Redesigning a nanobody against a DUF2703 domain-containing protein

The target is a DUF2703 domain-containing protein from bacteria, and its sequence may be one domain of a longer protein: MRLEIVWQRLTVGGGTCERCGDTGRSVREAAAELDRQLAPRGIAVRLEEKAVAPFAVAESNRVFLNGRALEDILGAEVLMNGCPSCGELLGAATDCRALRLEGRVYEALPAEFIVRAGLAEAERILAGR

The starting nanobody, with residues numbered straight along the chain: QVQLVESGGGLVQPGGSLRLSCAASGFTISKYIMSWVRQAPGEGFEWVSSIYQRVEITDGDSAKGRFTTSRDDAKNTLYLQMSNLQPEDTGVYYCATLPPSRPSGEYDSWGQGTQVTVSS

Here is the predicted structure of the unmutated complex.
């Protein structure tokens, strides 16, 4: 059994925006924590970090767990707001994804939410066997 | 003090397999993001895969399903198992370190590399 975490983010010239950089740190820490908790339960954790091209900047900074979007697992609202660091990378005013969850807006995803989504997906997997 | 020494490269026919090793000394690999990076002739560096603690990290597109990254903490050694090798996999393979607190980008340390050549 496997928990496959996919994090996709805008990549321009080997760099990414500040939101995505912060989320990347969160994703790596969350993946390690999920592995620690789930490996004893027979679930292997894998992380895929995908680049998205500039034309797909609206899909940047998304996280999927076994193909399910993190926002759908957690019931978070997606919104777009101004993103100066992506604007610098792309040379134009740019809006980027943010999530509203529990009354707060997060431009970078905290590791806590990624862990929560991963544990919810893991329980779904374990219930179905 | 910090050293990374790659080995296991060589000449192999298309469809073949190789296992690369990266022996680390002067630091503990489990505390870093350990990466495999390759450079084809006349090309820039291409990230192949990473591992943080026990979690393998890939880009999903390159070498998908053909390469596996692992580590042995007792030997302080990083591995890249490559299967079904193709000519486009030819290049010099390096291991490199990145502290987990750093965003992606510049690696702290690099090995000297090991040559992989896939040719008929």
């Amino acid at each position: 059994m496997r928990l496959e975490i996919v994090w996709q983010r805008l990549t321009v010239g080997g760099g990414t925006c500040e939101r995505c950089g912060d989320t990347g740190r969160s994703v790596r820490e969350a993946a390690a924590e999920l592995d620690r908790q789930l490996a004893p339960r027979g679930i292997a954790v894998r992380l895929e970090e995908k680049a998205v091209a500039p034309f797909a900047v609206a899909e940047s900074n998304r996280v999927f767990l076994n193909g399910r979007a993190l926002e759908d697992i957690l019931g978070a609202e997606v919104l777009m707001n101004g993103c100066p660091s992506c604007g610098e990378l792309l040379g134009a005013a740019t809006d980027c994804r943010a999530l509203r969850l529990e009354g707060r807006v997060y431009e970078a995803l905290p590791a806590e939410f990624i862990v929560r989504a991963g544990l919810a997906e893991a329980e779904r997997i374990l219930a179905g066997r | 003090q910090v050293q990374l020494v790659e080995s296991g490269g060589g000449l192999v026919q298309p469809g073949g397999s190789l296992r690369l090793s990266c022996a680390a000394s002067g630091f503990t690999i489990s505390k870093y993001i350990m990466s495999w990076v390759r450079q084809a002739p006349g090309e820039g560096f291409e990230w192949v895969s990473s591992i943080y603690q026990r979690v393998e990290i890939t880009d999903g597109d390159s070498a998908k399903g053909r390469f596996t990254t692992s580590r042995d903490d007792a030997k302080n050694t990083l591995y890249l198992q490559m299967s079904n090798l193709q000519p486009e996999d030819t290049g010099v393979y390096y291991c490199a370190t990145l502290p987990p607190s750093r965003p992606s980008g510049e690696y702290d340390s690099w090995g000297q590399g090991t040559q992989v050549t896939v040719s008929s």

Structures and binding outcomes alike are computed here: each verdict rests on how a predicted interface scores, and nothing has been measured.

1. Q: Can I order P100V, a substitution in the binder's CDR3, without worrying about losing binding?
A: Yes, binding should improve on the starting design, which is the first reference. P100 only grazes R25 and E29 of the target. V100 packs against target R28 and E29, and its backbone hydrogen-bonds to R28. The neighboring binder residue, S101, also gains packing on target R25. A likely reason is that valine lacks proline's rigid ring, so this stretch of the loop can settle closer to the target. P100V is carried forward, and the design containing it becomes the reference.

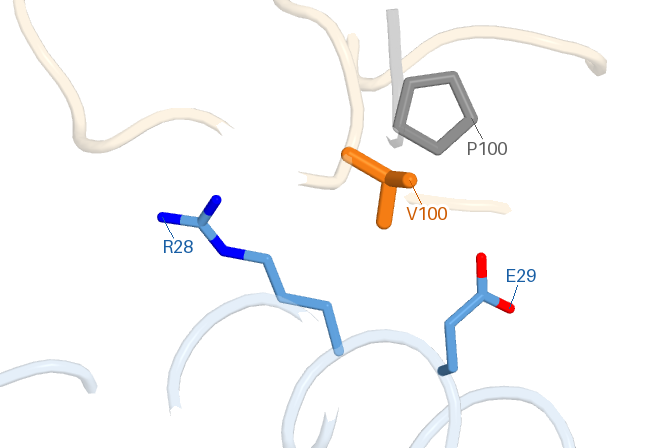
P100V beside target residues R28 and E29, with the old side chain in gray, the new one in orange and the target's residues in blue. These views use one predicted model apiece and draw its polar contacts as dashes; the text counts only contacts that most of the models share.

2. Q: Does the R102Q variant still hold onto the target as well as before?
A: Yes, just as well, by prediction. R102 sits in the binder's CDR3 and reaches target R28 through a backbone hydrogen bond. Q102 makes the same backbone bond. The substitution trades a positively charged side chain for a neutral one, yet the one contact modelled here doesn't depend on the side chain, which probably explains the level result. The reference stays as it was, with R102.

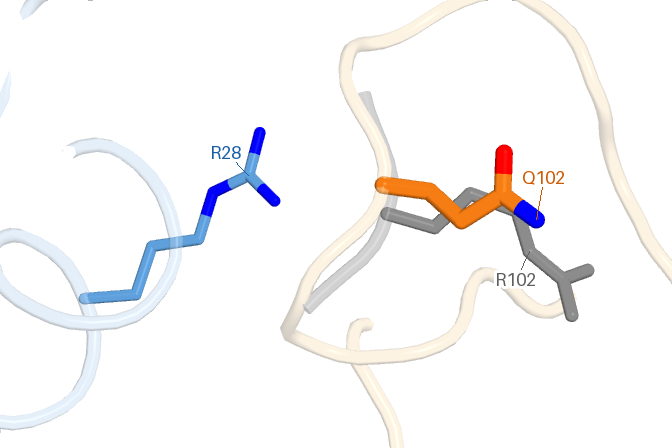
R102Q beside target residue R28.

3. Q: Up, down, or flat: binding after Q53K + P99D + V100L + Y107F?
A: Flat, according to the model. In CDR2, K53 packs on target A32 just as Q53 does. The other three substitutions are in CDR3. P99 grazes target R28, while D99 has no lasting contact. L100 still packs on R28 and E29 but loses V100's backbone hydrogen bond to R28. Position 107 touches nothing steadily before or after. Elsewhere in the binder, S101 loses its packing on target R25 and R102 its backbone bond to R28. Losses like these would normally go with a poorer prediction, so the contacts don't explain the level result. None of the four is carried forward.

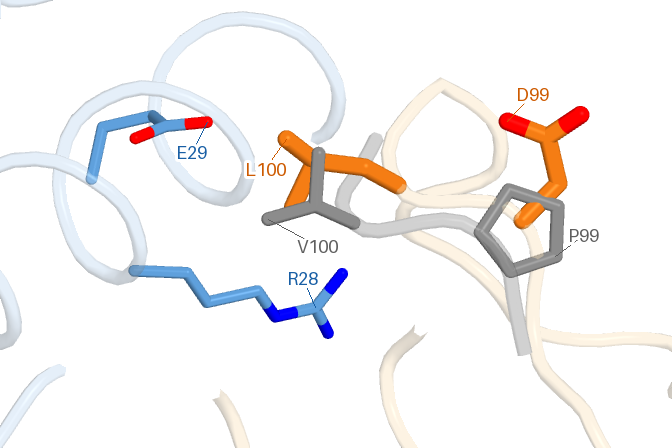
V100L and P99D beside target residues R28 and E29.

4. Q: How would binding to the target shift if the binder took on S101D?
A: It would probably not shift. S101, in CDR3, packs on target R25, and D101 does the same. Aspartate brings a negative charge close to a positively charged arginine, which sounds promising, but no salt bridge appears in the model. That may be why the candidate gains nothing. The reference keeps S101.

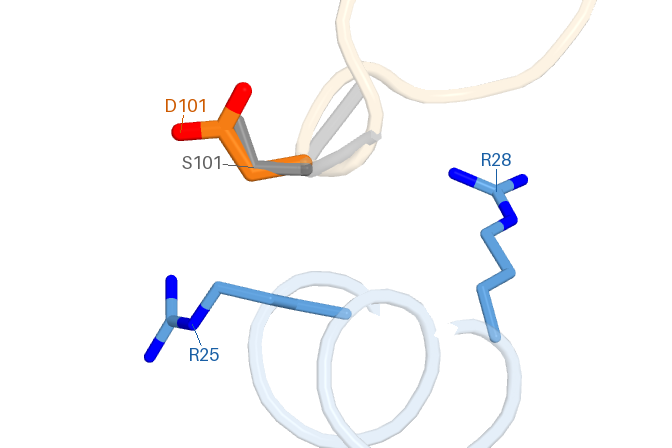
S101D beside target residues R25 and R28.

5. Q: Can I order E56W without worrying about losing binding?
A: No, binding likely drops. E56 lies in CDR2, where its backbone pairs with the backbone of target L47. W56 keeps that pairing and packs its large ring system on target R46, while binder R54 gains packing on target D35. Even with the added contact, the candidate is predicted to be worse. A plausible reason is charge: glutamate can pair with R46, as it does in the starting design's model, and tryptophan cannot. The reference keeps E56.

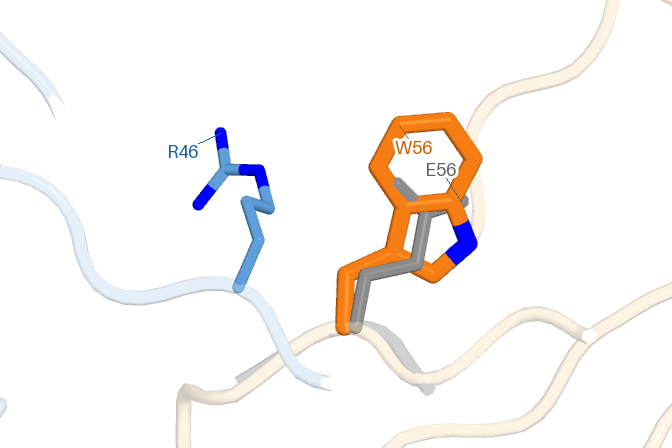
E56W beside target residue R46.

6. Q: Does the V55L variant still hold onto the target as well as before?
A: No, it is expected to hold on less well. V55, in CDR2, packs on target residues A31, D35, V45 and R46. L55 keeps A31 and V45, picks up L47, and loses D35 and R46. The effects spread to its neighbors: binder Q53 no longer packs on target A32, and E56 loses its backbone pairing with L47. Leucine is as greasy as valine but larger, so the likely problem is fit. The reference keeps V55.

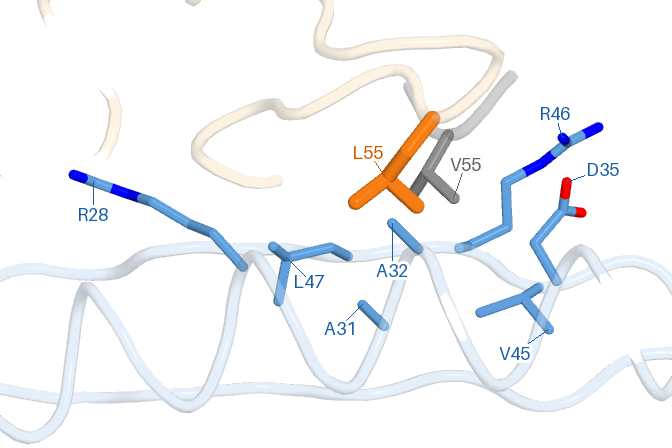
V55L beside target residues R28, A31, A32, D35, V45, R46 and L47.

7. Q: Up, down, or flat: binding after Y52S + I57W + V100Q + S104Q?
A: Down, and by a large margin in the prediction. In the reference, Y52 of CDR2 packs on target R28, E29 and A32 and hydrogen-bonds to E29, while I57, also in CDR2, packs on L47 and E49. In CDR3, V100 packs on R28 and E29 and makes its backbone bond to R28, and S104 skims G14, R28 and E49. The model can't place this candidate reliably on the target, so its new contacts can't be read. Three well-used side chains change at once, which probably undermines the interface, but the share of each is unknown. The reference is unchanged.

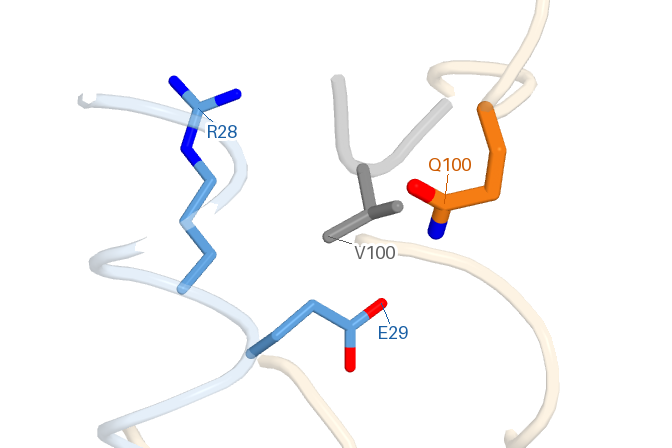
V100Q beside target residues R28 and E29, with the variant laid onto the earlier design's pose.

8. Q: How would binding to the target shift if the binder took on I57L?
A: It would likely weaken, and severely. I57, in CDR2, packs on target L47 and E49. L57 still packs on L47 but exchanges E49 for R28. Isoleucine and leucine have the same atoms and much the same greasiness, so what differs is the branching of the side chain, and this spot seems to be sensitive to shape. One exchanged contact still looks small beside so large a predicted loss, and the contacts explain only part of it. The reference keeps I57.

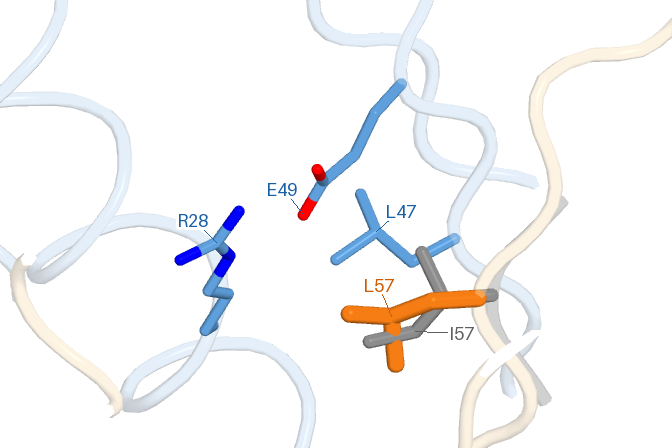
I57L beside target residues R28, L47 and E49.

9. Q: Can I order Y52Q without worrying about losing binding?
A: No, binding likely drops. Y52, in CDR2, packs on target R28, E29 and A32 and hydrogen-bonds to E29. Q52 only skims R28 and A32, and the bond to E29 is gone. Binder R54 gains packing on target D35, but Q53 loses A32, V100 loses its packing on R28, and R102 loses its backbone bond to R28. Glutamine is polar but has no aromatic ring, so it probably can't cover the same surface. The reference keeps Y52.

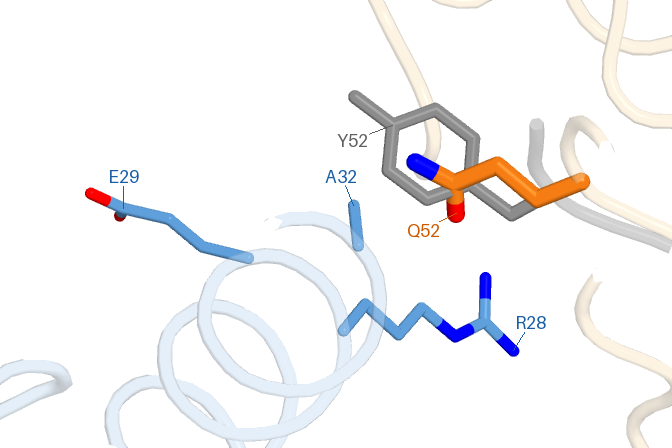
Y52Q beside target residues R28, E29 and A32.

10. Q: Does the S104I variant still hold onto the target as well as before?
A: Yes, and even better, by prediction. S104 sits in CDR3 and makes only light contact with target G14, R28 and E49. I104 also touches lightly, now at R9, R28 and E49. The larger, greasier side chain may shield more of this edge from water, but contacts this faint don't really account for the gain. S104I is carried forward, so the reference now has both V100 and I104.

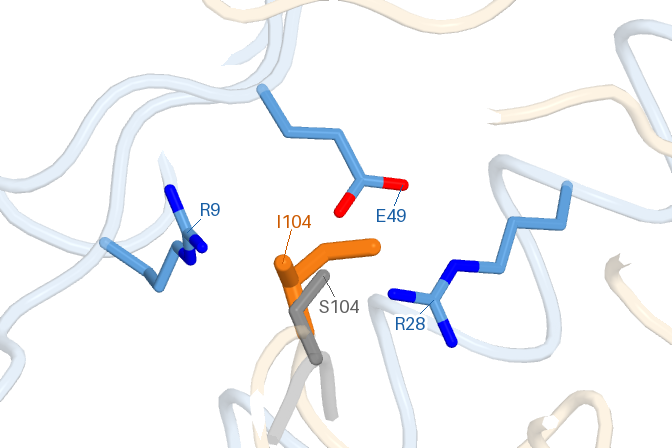
S104I beside target residues R9, R28 and E49.

11. Q: Up, down, or flat: binding after Q53K + P99D + V100L + I104S?
A: Down, the model suggests. In CDR2, K53 keeps the packing on target A32. In CDR3, D99 gains a backbone hydrogen bond to R28. L100 keeps V100's backbone bond to R28 and its packing there, but gives up R25 and E29. S104 skims only R9, where I104 also reaches R28 and E49, and binder P103 gains packing on target T16. The first three substitutions also appear in candidate 3, which came out level while position 104 was still serine. Losing the isoleucine is therefore a reasonable suspect, though not an isolated one. The reference keeps I104.

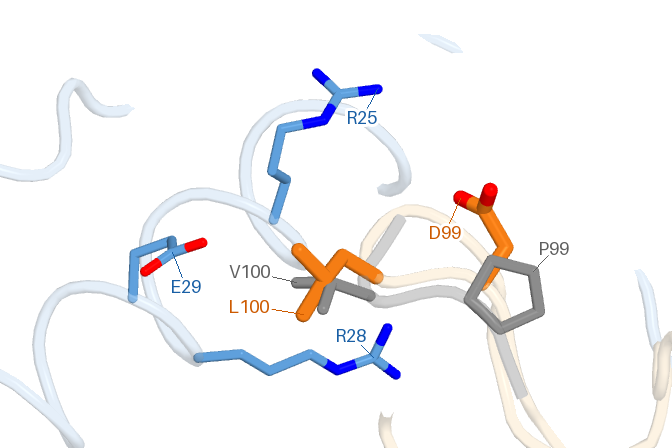
V100L and P99D beside target residues R25, R28 and E29.

12. Q: How would binding to the target shift if the binder took on Y52N + R54K + E56L + S101R?
A: It would likely weaken, and by a lot. Three of these positions are in CDR2. Y52 packs on target R28, E29 and A32 and bonds to E29, R54 forms a salt bridge with D35, and E56 forms one with R46 besides its backbone pairing with L47. In CDR3, S101 packs on R25. No dependable placement on the target emerges for the candidate, so its own contacts stay unknown. E56L removes a negative charge that faces R46, and S101R puts a positive one near R25; both could plausibly hurt, but the blame can't be divided. The reference is unchanged.

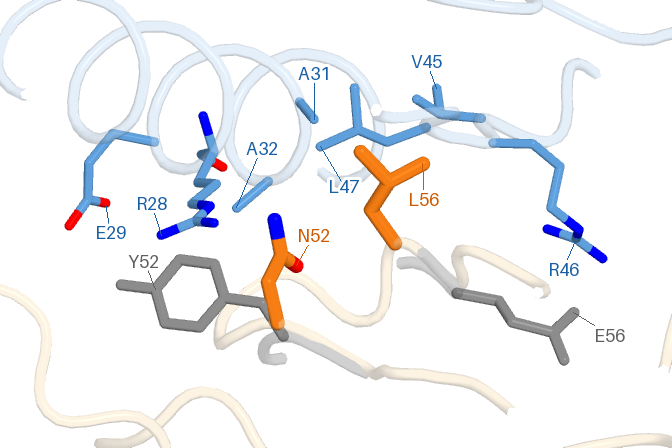
Y52N and E56L beside target residues R28, E29, A31, A32, V45, R46 and L47, with the variant laid onto the earlier design's pose.

13. Q: Can I order I33L + S101G + R102K + P103E without worrying about losing binding?
A: Yes, binding should improve. In CDR1, L33 packs on target R28 as I33 does. The rest are in CDR3. G101 merely skims G21, R25 and R28 where S101 packs on R25, and K102 keeps the backbone bond to R28. P103 grazes G14, T16 and R28, whereas E103 packs on T16 and forms a salt bridge with R9. Binder V100 loses its packing on E29. The new pairing of opposite charges is the most visible gain and may drive the result, though no candidate tests it alone. All four are carried forward into the new reference.

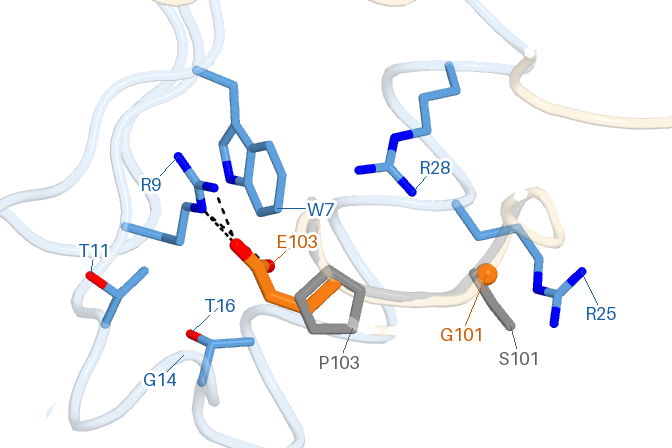
P103E and S101G beside target residues W7, R9, T11, G14, T16, R25 and R28.

14. Q: Does the L33S + K102L + E103L + I104L variant still hold onto the target as well as before?
A: No, it is predicted to hold on far less well. In CDR1, S33 replaces leucine's packing on target R28 with a hydrogen bond to it. In CDR3, L102 only skims R28, without K102's backbone bond, and L103 has no steady contact, so the salt bridge to R9 and the packing on T16 both go. L104 packs on T11, where I104 lightly touches R9, G14, R28 and E49. The whole binder also moves on the target: V55 loses R46, and V100 loses both its packing on R28 and its backbone bond there. Leucine can't replace glutamate's charge opposite R9, which is probably part of the trouble, but the four effects can't be separated. The reference stays.

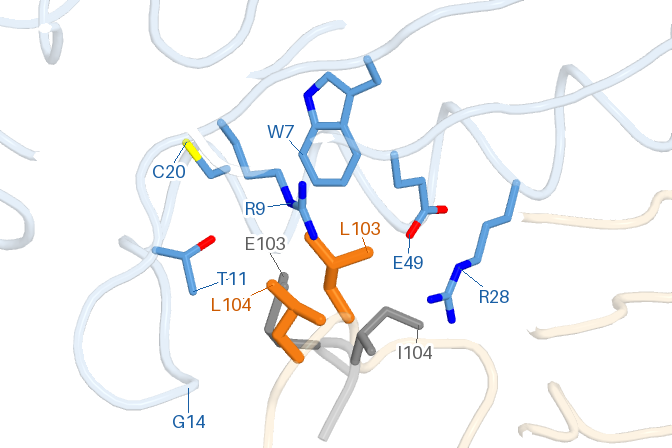
E103L and I104L beside target residues W7, R9, T11, G14, C20, R28 and E49.

15. Q: Up, down, or flat: binding after I104K?
A: Down, by prediction. I104, in CDR3, lightly touches target R9, G14, R28 and E49. K104 brings its positive charge close to R9, which is positive too. Like charges repel, and that is the likely reason for the predicted loss. The reference keeps I104.

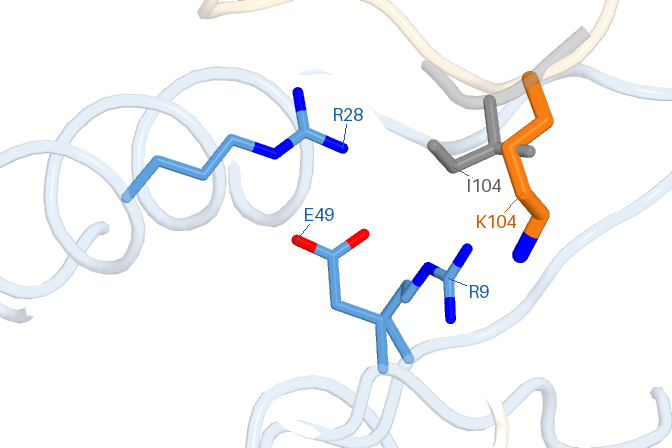
I104K beside target residues R9, R28 and E49.

The best design overall is therefore the one from candidate 13, which combines I33L, P100V, S101G, R102K, P103E and S104I and is predicted to bind far better than the start: QVQLVESGGGLVQPGGSLRLSCAASGFTISKYLMSWVRQAPGEGFEWVSSIYQRVEITDGDSAKGRFTTSRDDAKNTLYLQMSNLQPEDTGVYYCATLPVGKEIGEYDSWGQGTQVTVSS

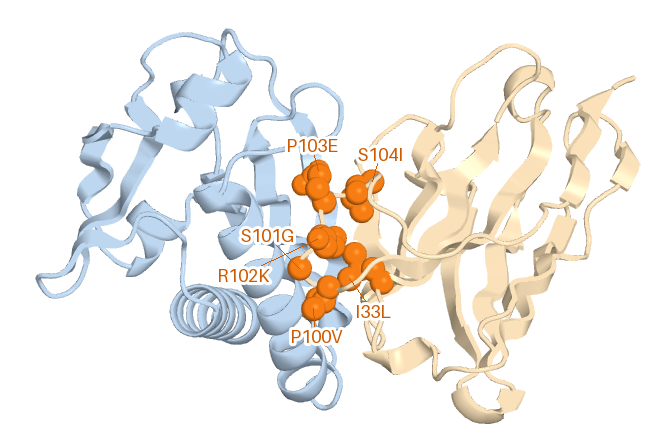
The whole final complex, with the target in pale blue, the binder in pale orange, and the side chains that differ from the start as orange spheres.

What does this target want from a binder? The predictions favor a CDR2 that stays largely as it began. Position 52 wants tyrosine, whose ring covers target R28, E29 and A32; glutamine alone is predicted to be worse. Position 55 wants the compact valine and position 57 the isoleucine, since leucine is predicted to cost binding at either one, most of all at 57. Position 56 favors glutamate, a negative charge facing R46, over tryptophan. R54 pairs with D35 and looks worth keeping, though it was changed only alongside others. Position 53 seems more relaxed, as lysine packs on A32 just as glutamine does.

In CDR3, valine at 100 is favored over proline, and the backbone contact with R28 that runs through this loop seems worth protecting. Position 102 appears to tolerate a change of side chain, at least from arginine to glutamine. Position 104 favors isoleucine over lysine, and over serine too. Glutamate at 103, opposite R9, is promising but unproven on its own, because it arrived with three other substitutions.

The thing to avoid is added positive charge near the target's arginines, most clearly next to R9. It also pays to be wary of swapping one greasy side chain for another as if they were equivalent, and of trading away the tyrosine at 52.